# Minibinder mutations against a polymerase nucleotidyl transferase domain-containing protein

The target is a polymerase nucleotidyl transferase domain-containing protein from the Terrabacteria group.

Target sequence: MDMEKIREIAVPILQRHGVAKAFVFGSYAKGKQGEDSDIDILIEYAPGARKSLLTHAKLINELREALQKDVDVVTEASLSPYFREKVLRERRAIL

Starting binder: SVDYQGMSPAERTQYNALSVVEWLLKQAAKIPGDDAAIWIINQMKNEKELDAYLIVKQIIKLDKAMVLRMAKLADKKTLLYRVIKRVIGEN

Co-folded model of the target and the binder:
Amino acid sequence: MDMEKIREIAVPILQRHGVAKAFVFGSYAKGKQGEDSDIDILIEYAPGARKSLLTHAKLINELREALQKDVDVVTEASLSPYFREKVLRERRAIL
Amino acid sequence: SVDYQGMSPAERTQYNALSVVEWLLKQAAKIPGDDAAIWIINQMKNEKELDAYLIVKQIIKLDKAMVLRMAKLADKKTLLYRVIKRVIGEN
């Protein structure tokens, strides 16, 4: 699984969920992923889109099923302050 | 493997609640001290009552200490605080 394949599979799902921008970060963005590495995705929902945590979990689970990998999806608001700068520096756009 | 597409709507709701709780606790584990509980409270502050109740019920099963810390740190005038206290009283 590489960045081009992740983009190809994930983008249609993200668009269906009203995601306007998306980025991969972490091991996949750095090319240091192992077989058990999570795919880390940062998203921005389109303006005016309301998302509950349970609706956000639906996106996560659809991505996990389609990618056949564990996937973590965060928004800028849900980024831990302890990791915010690192994530923003290493992110690579996919949508 | 999990057959998410084959689940009923009720099964998906329960599975989604479990998924969000595992995600919350995984992220919170990276955050030191009381800031972990504060972070979870902030993720949940705008949740509707039923969703908050489902999520807190799942958190308490996995990490009761976190729920107790959330009760100490949450604004007592909020819906989330009332949900936390209810779930604690049920367990």
């Amino acid at each position: 699984m590489d960045m081009e394949k992740i983009r190809e599979i994930a983008v249609p799902i993200l668009q269906r969920h009203g995601v306007a921008k998306a980025f991969v970060f972490g091991s996949y963005a750095k090319g240091k992923q192992g077989e058990d590495s999570d795919i880390d995705i940062l998203i921005e929902y389109a303006p005016g889109a309301r998302k509950s945590l349970l609706t956000h979990a639906k996106l996560i689970n659809e991505l996990r099923e389609a990618l056949q990998k564990d996937v973590d999806v965060v928004t800028e608001a849900s980024l831990s302050p302890y990791f915010r700068e690192k994530v923003l520096r290493e992110r690579r756009a996919i949508l | 493997s999990v057959d998410y597409q084959g689940m009923s709507p009720a099964e998906r709701t329960q599975y989604n609640a479990l998924s969000v709780v595992e995600w919350l606790l995984k992220q919170a584990a990276k955050i030191p001290g009381d800031d972990a509980a504060i972070w979870i409270i902030n993720q949940m502050k705008n949740e509707k009552e039923l969703d908050a109740y489902l999520i807190v019920k799942q958190i308490i099963k996995l990490d009761k200490a976190m729920v107790l810390r959330m009760a100490k740190l949450a604004d007592k005038k909020t819906l989330l605080y009332r949900v936390i206290k209810r779930v604690i009283g049920e367990n």

All structures and binding changes here are computed predictions, not experimental observations.

## E47M/D51K

What happens when the binder's loop residue Glu47 becomes methionine and Asp51, in helix 3, becomes lysine?

Result: The modelled interface deteriorates sharply. Glu47 originally rests against target Ser52 and Leu53 and hydrogen-bonds to the Leu53 backbone, while Asp51 meets target Leu54. The mutant cannot be placed reliably, so its contacts are unknown and neither mutation can be singled out.

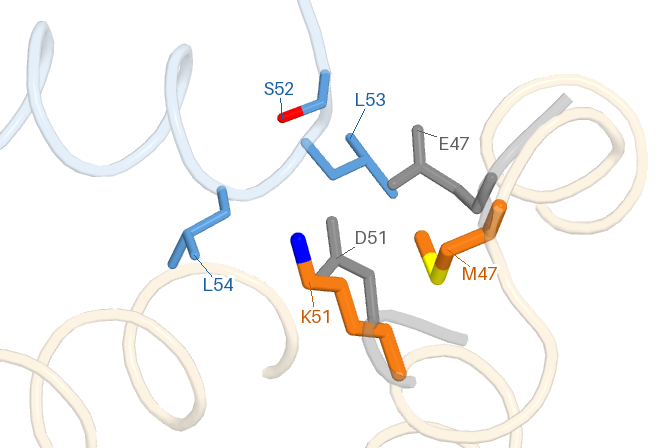
E47M/D51K near target Ser52, Leu53 and Leu54, with old side chains gray, new ones orange and target residues blue. Only one of the repeated predictions is pictured each time, with dashes for its possible hydrogen bonds; the description keeps to bonds found in a majority of the models.

## W39F

Can phenylalanine replace Trp39 in the binder's helix 2?

Result: Predicted binding is reduced. Tryptophan lies against target Ser78 and hydrogen-bonds to its backbone. The smaller ring has no donor and here only grazes Ser78, which may explain the loss.

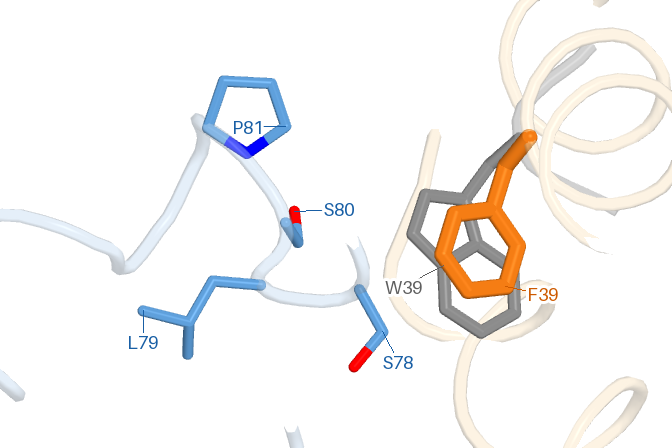
W39F beside target Ser78, Leu79, Ser80 and Pro81.

## Y15F

What does removing the hydroxyl from binder Tyr15, in helix 1, do?

Result: The mutation is predicted to be neutral and is not kept. Either ring packs against target Asn61, so the hydroxyl appears dispensable.

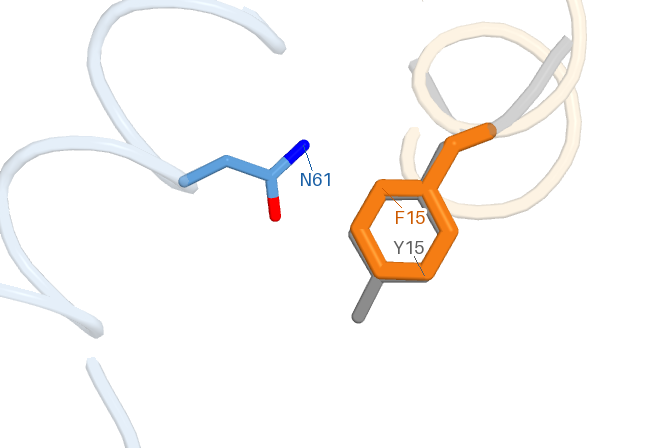
Y15F next to target Asn61.

## S19T

Does an extra methyl group at binder position 19, in helix 1, matter?

Result: The modelled interface improves, making this the best design so far. Threonine keeps serine's hydrogen bond to target Asn61 and adds packing against Ala57, Ile60 and Asn61. The methyl probably fills spare room along this target helix.

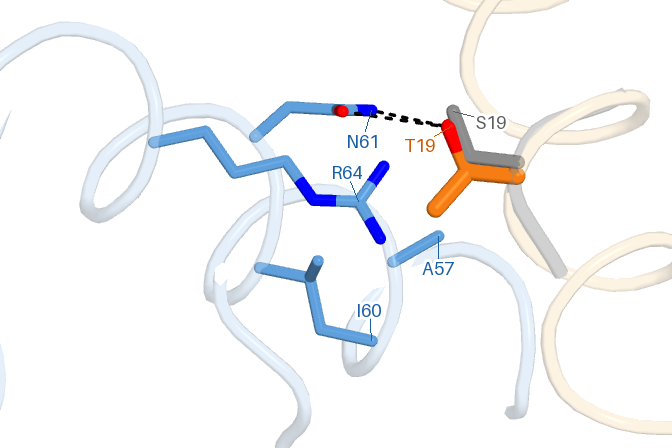
S19T with target Ala57, Ile60, Asn61 and Arg64.

## K30S

With Thr19 in place, what if binder Lys30, in helix 1, shrinks to serine?

Result: Predicted binding is essentially unchanged, and lysine stays. It reaches target Phe83, whereas serine only brushes Ser80, Tyr82 and Phe83. Packing elsewhere against target Val74 and Asp72 also disappears, at little apparent cost.

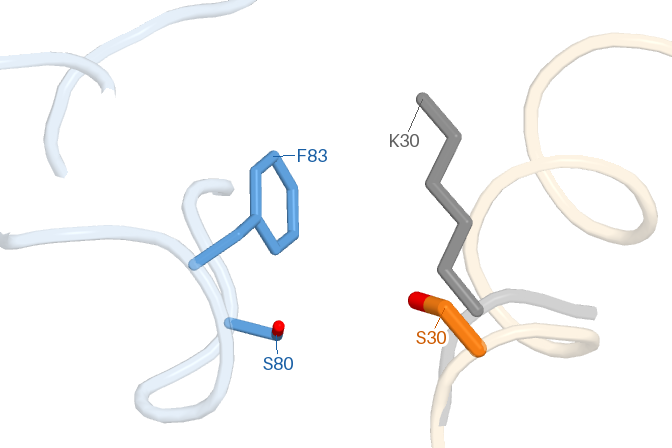
K30S near target Ser80 and Phe83.

## N16F

How does phenylalanine fare in place of binder Asn16, in helix 1?

Result: It is computed to be unfavorable. Asparagine touches target Ala57 and hydrogen-bonds to Asn61; the ring instead lies against Leu54 and Lys58. Binder Gln5 also loses its hydrogen bonds to target Glu65. The new packing apparently cannot repay these polar losses.

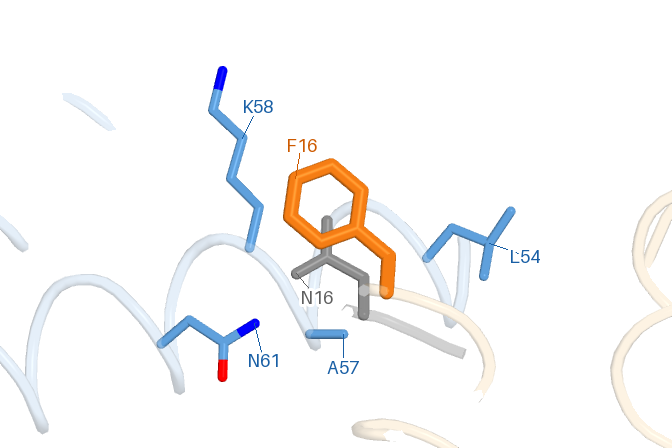
N16F among target Leu54, Ala57, Lys58 and Asn61.

## Y4W/T19S

What if the binder's loop residue Tyr4 becomes tryptophan while Thr19 returns to serine?

Result: The pair is predicted to weaken binding greatly. Trp4 leans on target Glu65, without tyrosine's Asn61 contact or backbone hydrogen bond to Glu65, and binder Gln5 loses its bonds there too. Ser19 retains only the Asn61 hydrogen bond. The drop exceeds the earlier gain from Thr19, suggesting both mutations contribute.

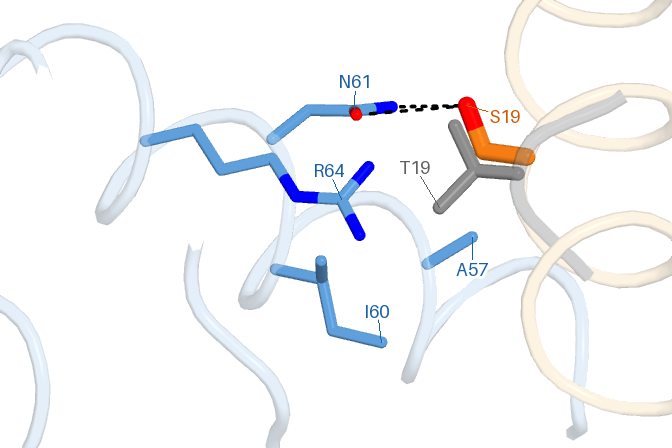
T19S with target Ala57, Ile60, Asn61 and Arg64.

## E22H

What follows from exchanging binder Glu22, in helix 1, for histidine?

Result: The modelled interface fares about the same, so glutamate remains. Its salt bridge to target Arg64 seems to add little, since histidine does as well without any lasting target contact.

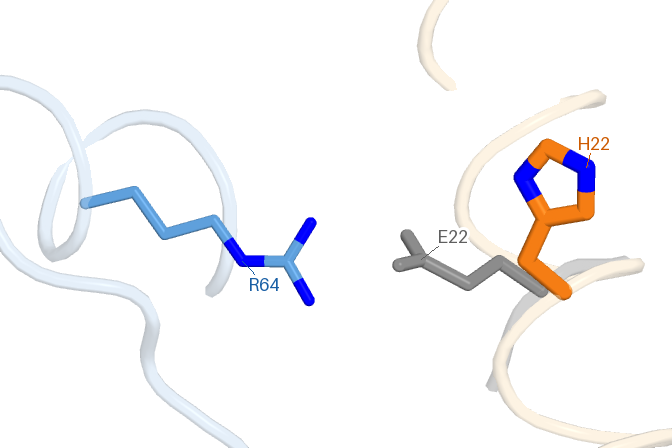
E22H beside target Arg64.

## V20Y

Can tyrosine stand in for binder Val20, in helix 1?

Result: The mutation is predicted to be strongly deleterious. Valine nestles against target Leu53 and Leu54, but tyrosine meets only Leu53. Despite added packing elsewhere, binder Gln5 loses a backbone hydrogen bond and Glu22 its salt bridge. The bulky ring may shift how the binder sits.

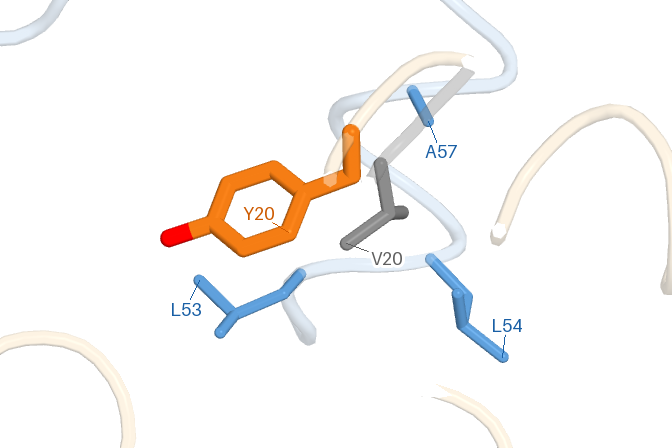
V20Y near target Leu53, Leu54 and Ala57.

## Q5H

How does histidine compare with the binder's loop residue Gln5?

Result: Predicted binding hardly changes, and glutamine is retained. Histidine preserves the packing and both hydrogen bonds with target Glu65 and also touches Glu62. Either polar side chain seems to suit this acidic patch.

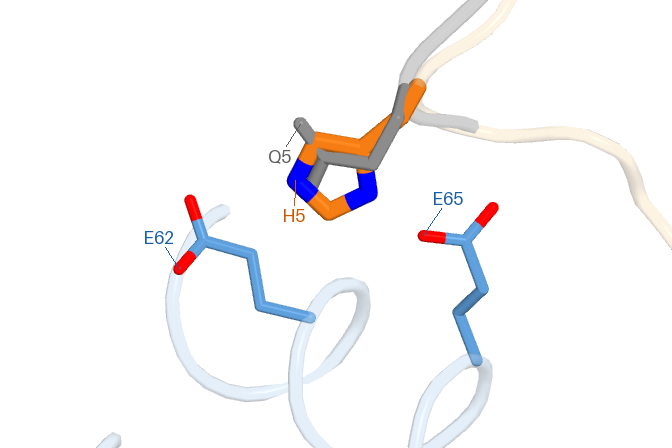
Q5H with target Glu62 and Glu65.

## V21A

What does trimming binder Val21, in helix 1, to alanine do?

Result: It is computed to be favorable and joins Thr19 in the best design so far. Neither residue steadily touches the target. Binder Ile55 gains contact with target Leu54 and binder Glu22 loses its salt bridge, but the contacts do not clearly explain the gain.

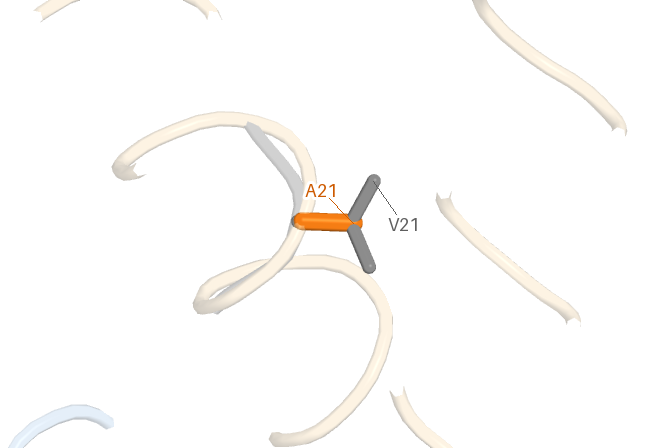
V21A, with no target residue close enough to draw.

## D3T

What happens when the binder's loop residue Asp3 becomes threonine?

Result: The change is predicted to be neutral and is left out. Aspartate sits near the similarly charged target Glu65, which threonine scarcely reaches. Removing that possible repulsion brings no evident benefit, even with new packing elsewhere against target Lys58 and Tyr82.

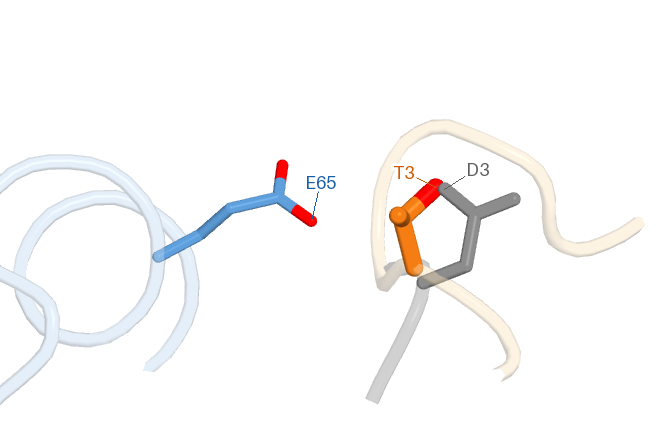
D3T next to target Glu65.

## Q5N/V20Y

How does the binder fare with asparagine at position 5 and tyrosine at 20 together?

Result: Predicted binding is greatly reduced. The shorter Asn5 touches target Glu65 without glutamine's hydrogen bonds, and binder Tyr4 loses its backbone bond there. Tyr20 keeps target Leu53 but trades Leu54 for His56 and Ala57. Given its effect alone, V20Y could account for much of the loss.

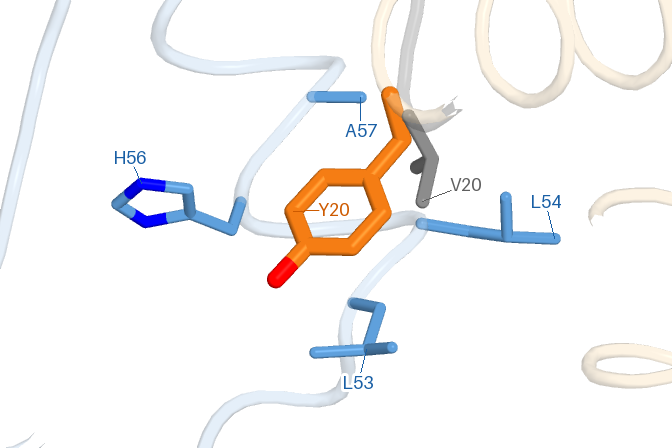
V20Y among target Leu53, Leu54, His56 and Ala57.

## W23V/Q27I

What if Trp23 and Gln27, in the binder's helix 1, become valine and isoleucine?

Result: Predicted binding is about the same, and neither mutation is kept. Tryptophan contacts target His56, Ile60, Val74 and Ser78 and hydrogen-bonds to the Val73 backbone; valine merely skims Ile60. Ile27 loses glutamine's faint contacts with target Asp72, Val74 and Phe83. The contacts leave this tolerance unexplained.

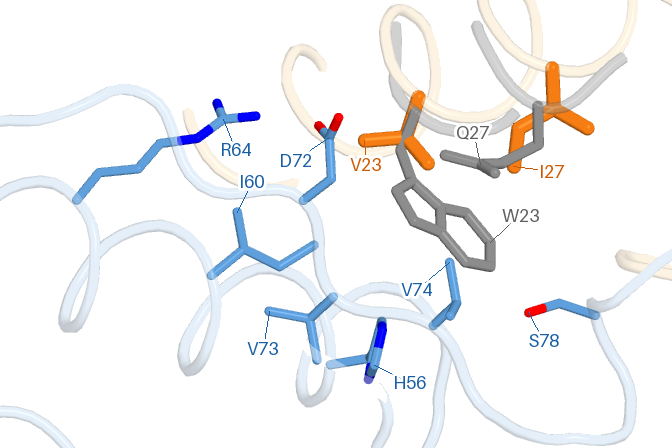
W23V/Q27I near target His56, Ile60, Asp72, Val73, Val74 and Ser78.

## V2N/D51Y

What comes of asparagine at binder loop position 2 plus tyrosine at 51, in helix 3?

Result: The modelled interface deteriorates. Position 2 stays peripheral, grazing target Gln68 as well as Glu65. Tyr51 meets target Leu54 as aspartate does, but binder Glu47 loses contact with target Ser52. The ring may disturb this corner, though its effect is not isolated.

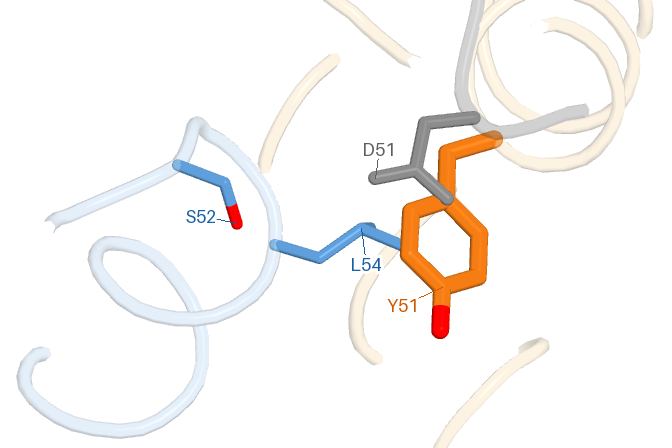
D51Y beside target Ser52 and Leu54.

## I31F/W39F

What if phenylalanine replaces both the binder's loop residue Ile31 and Trp39, in helix 2?

Result: The pair is predicted to strengthen binding and is kept. Phe31 retains contact with target Ser80 and exchanges Tyr82 for Pro81. Phe39 packs against target Ser78 without tryptophan's hydrogen bond. New hydrogen bonds link binder Trp23, Lys30 and Gln43 to target Asp72, Ser80 and Ala77, respectively.

Aromatic rings often pack well against proline, so Phe31 may help settle this region. However, I31F is never tested alone, and the earlier, unfavorable W39F mutant lacks Thr19 and Ala21.

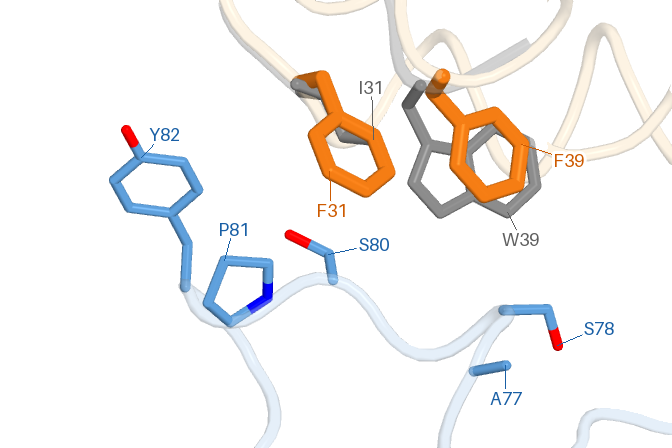
I31F/W39F with target Ala77, Ser78, Ser80, Pro81 and Tyr82.

## S19T/V21A/I31F/W39F

The best design overall carries these four mutations, and its predicted binding is much improved over the start.

Final binder: SVDYQGMSPAERTQYNALTVAEWLLKQAAKFPGDDAAIFIINQMKNEKELDAYLIVKQIIKLDKAMVLRMAKLADKKTLLYRVIKRVIGEN

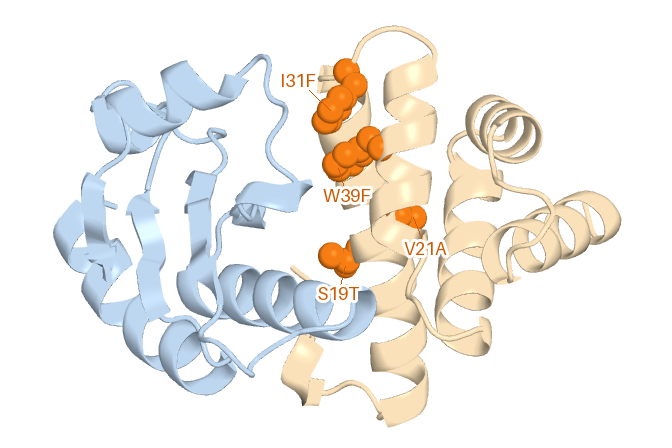
The final complex, with the target pale blue, the binder pale orange and mutated side chains as orange spheres.

What does this target want from a binder?

Along the target helix from Leu53 to Glu65, the predictions favor compact side chains at the center: threonine at binder position 19 for packing and hydrogen bonding, asparagine at 16 to bond with target Asn61, and valine at 20 against the two leucines. At one end, binder Tyr4 and glutamine or histidine at 5 hold target Glu65; at the other, binder Glu47, Asp51 and Ile55 cover target Ser52 to Leu54.

Around target Ala77 to Pro81, the predictions favor phenylalanines at binder positions 31 and 39 together, and away from direct contact they prefer alanine at 21. They disfavor the aromatic replacements tried at 16 and 20, W39F alone in the starting design, and the pairs E47M/D51K, Y4W/T19S and V2N/D51Y.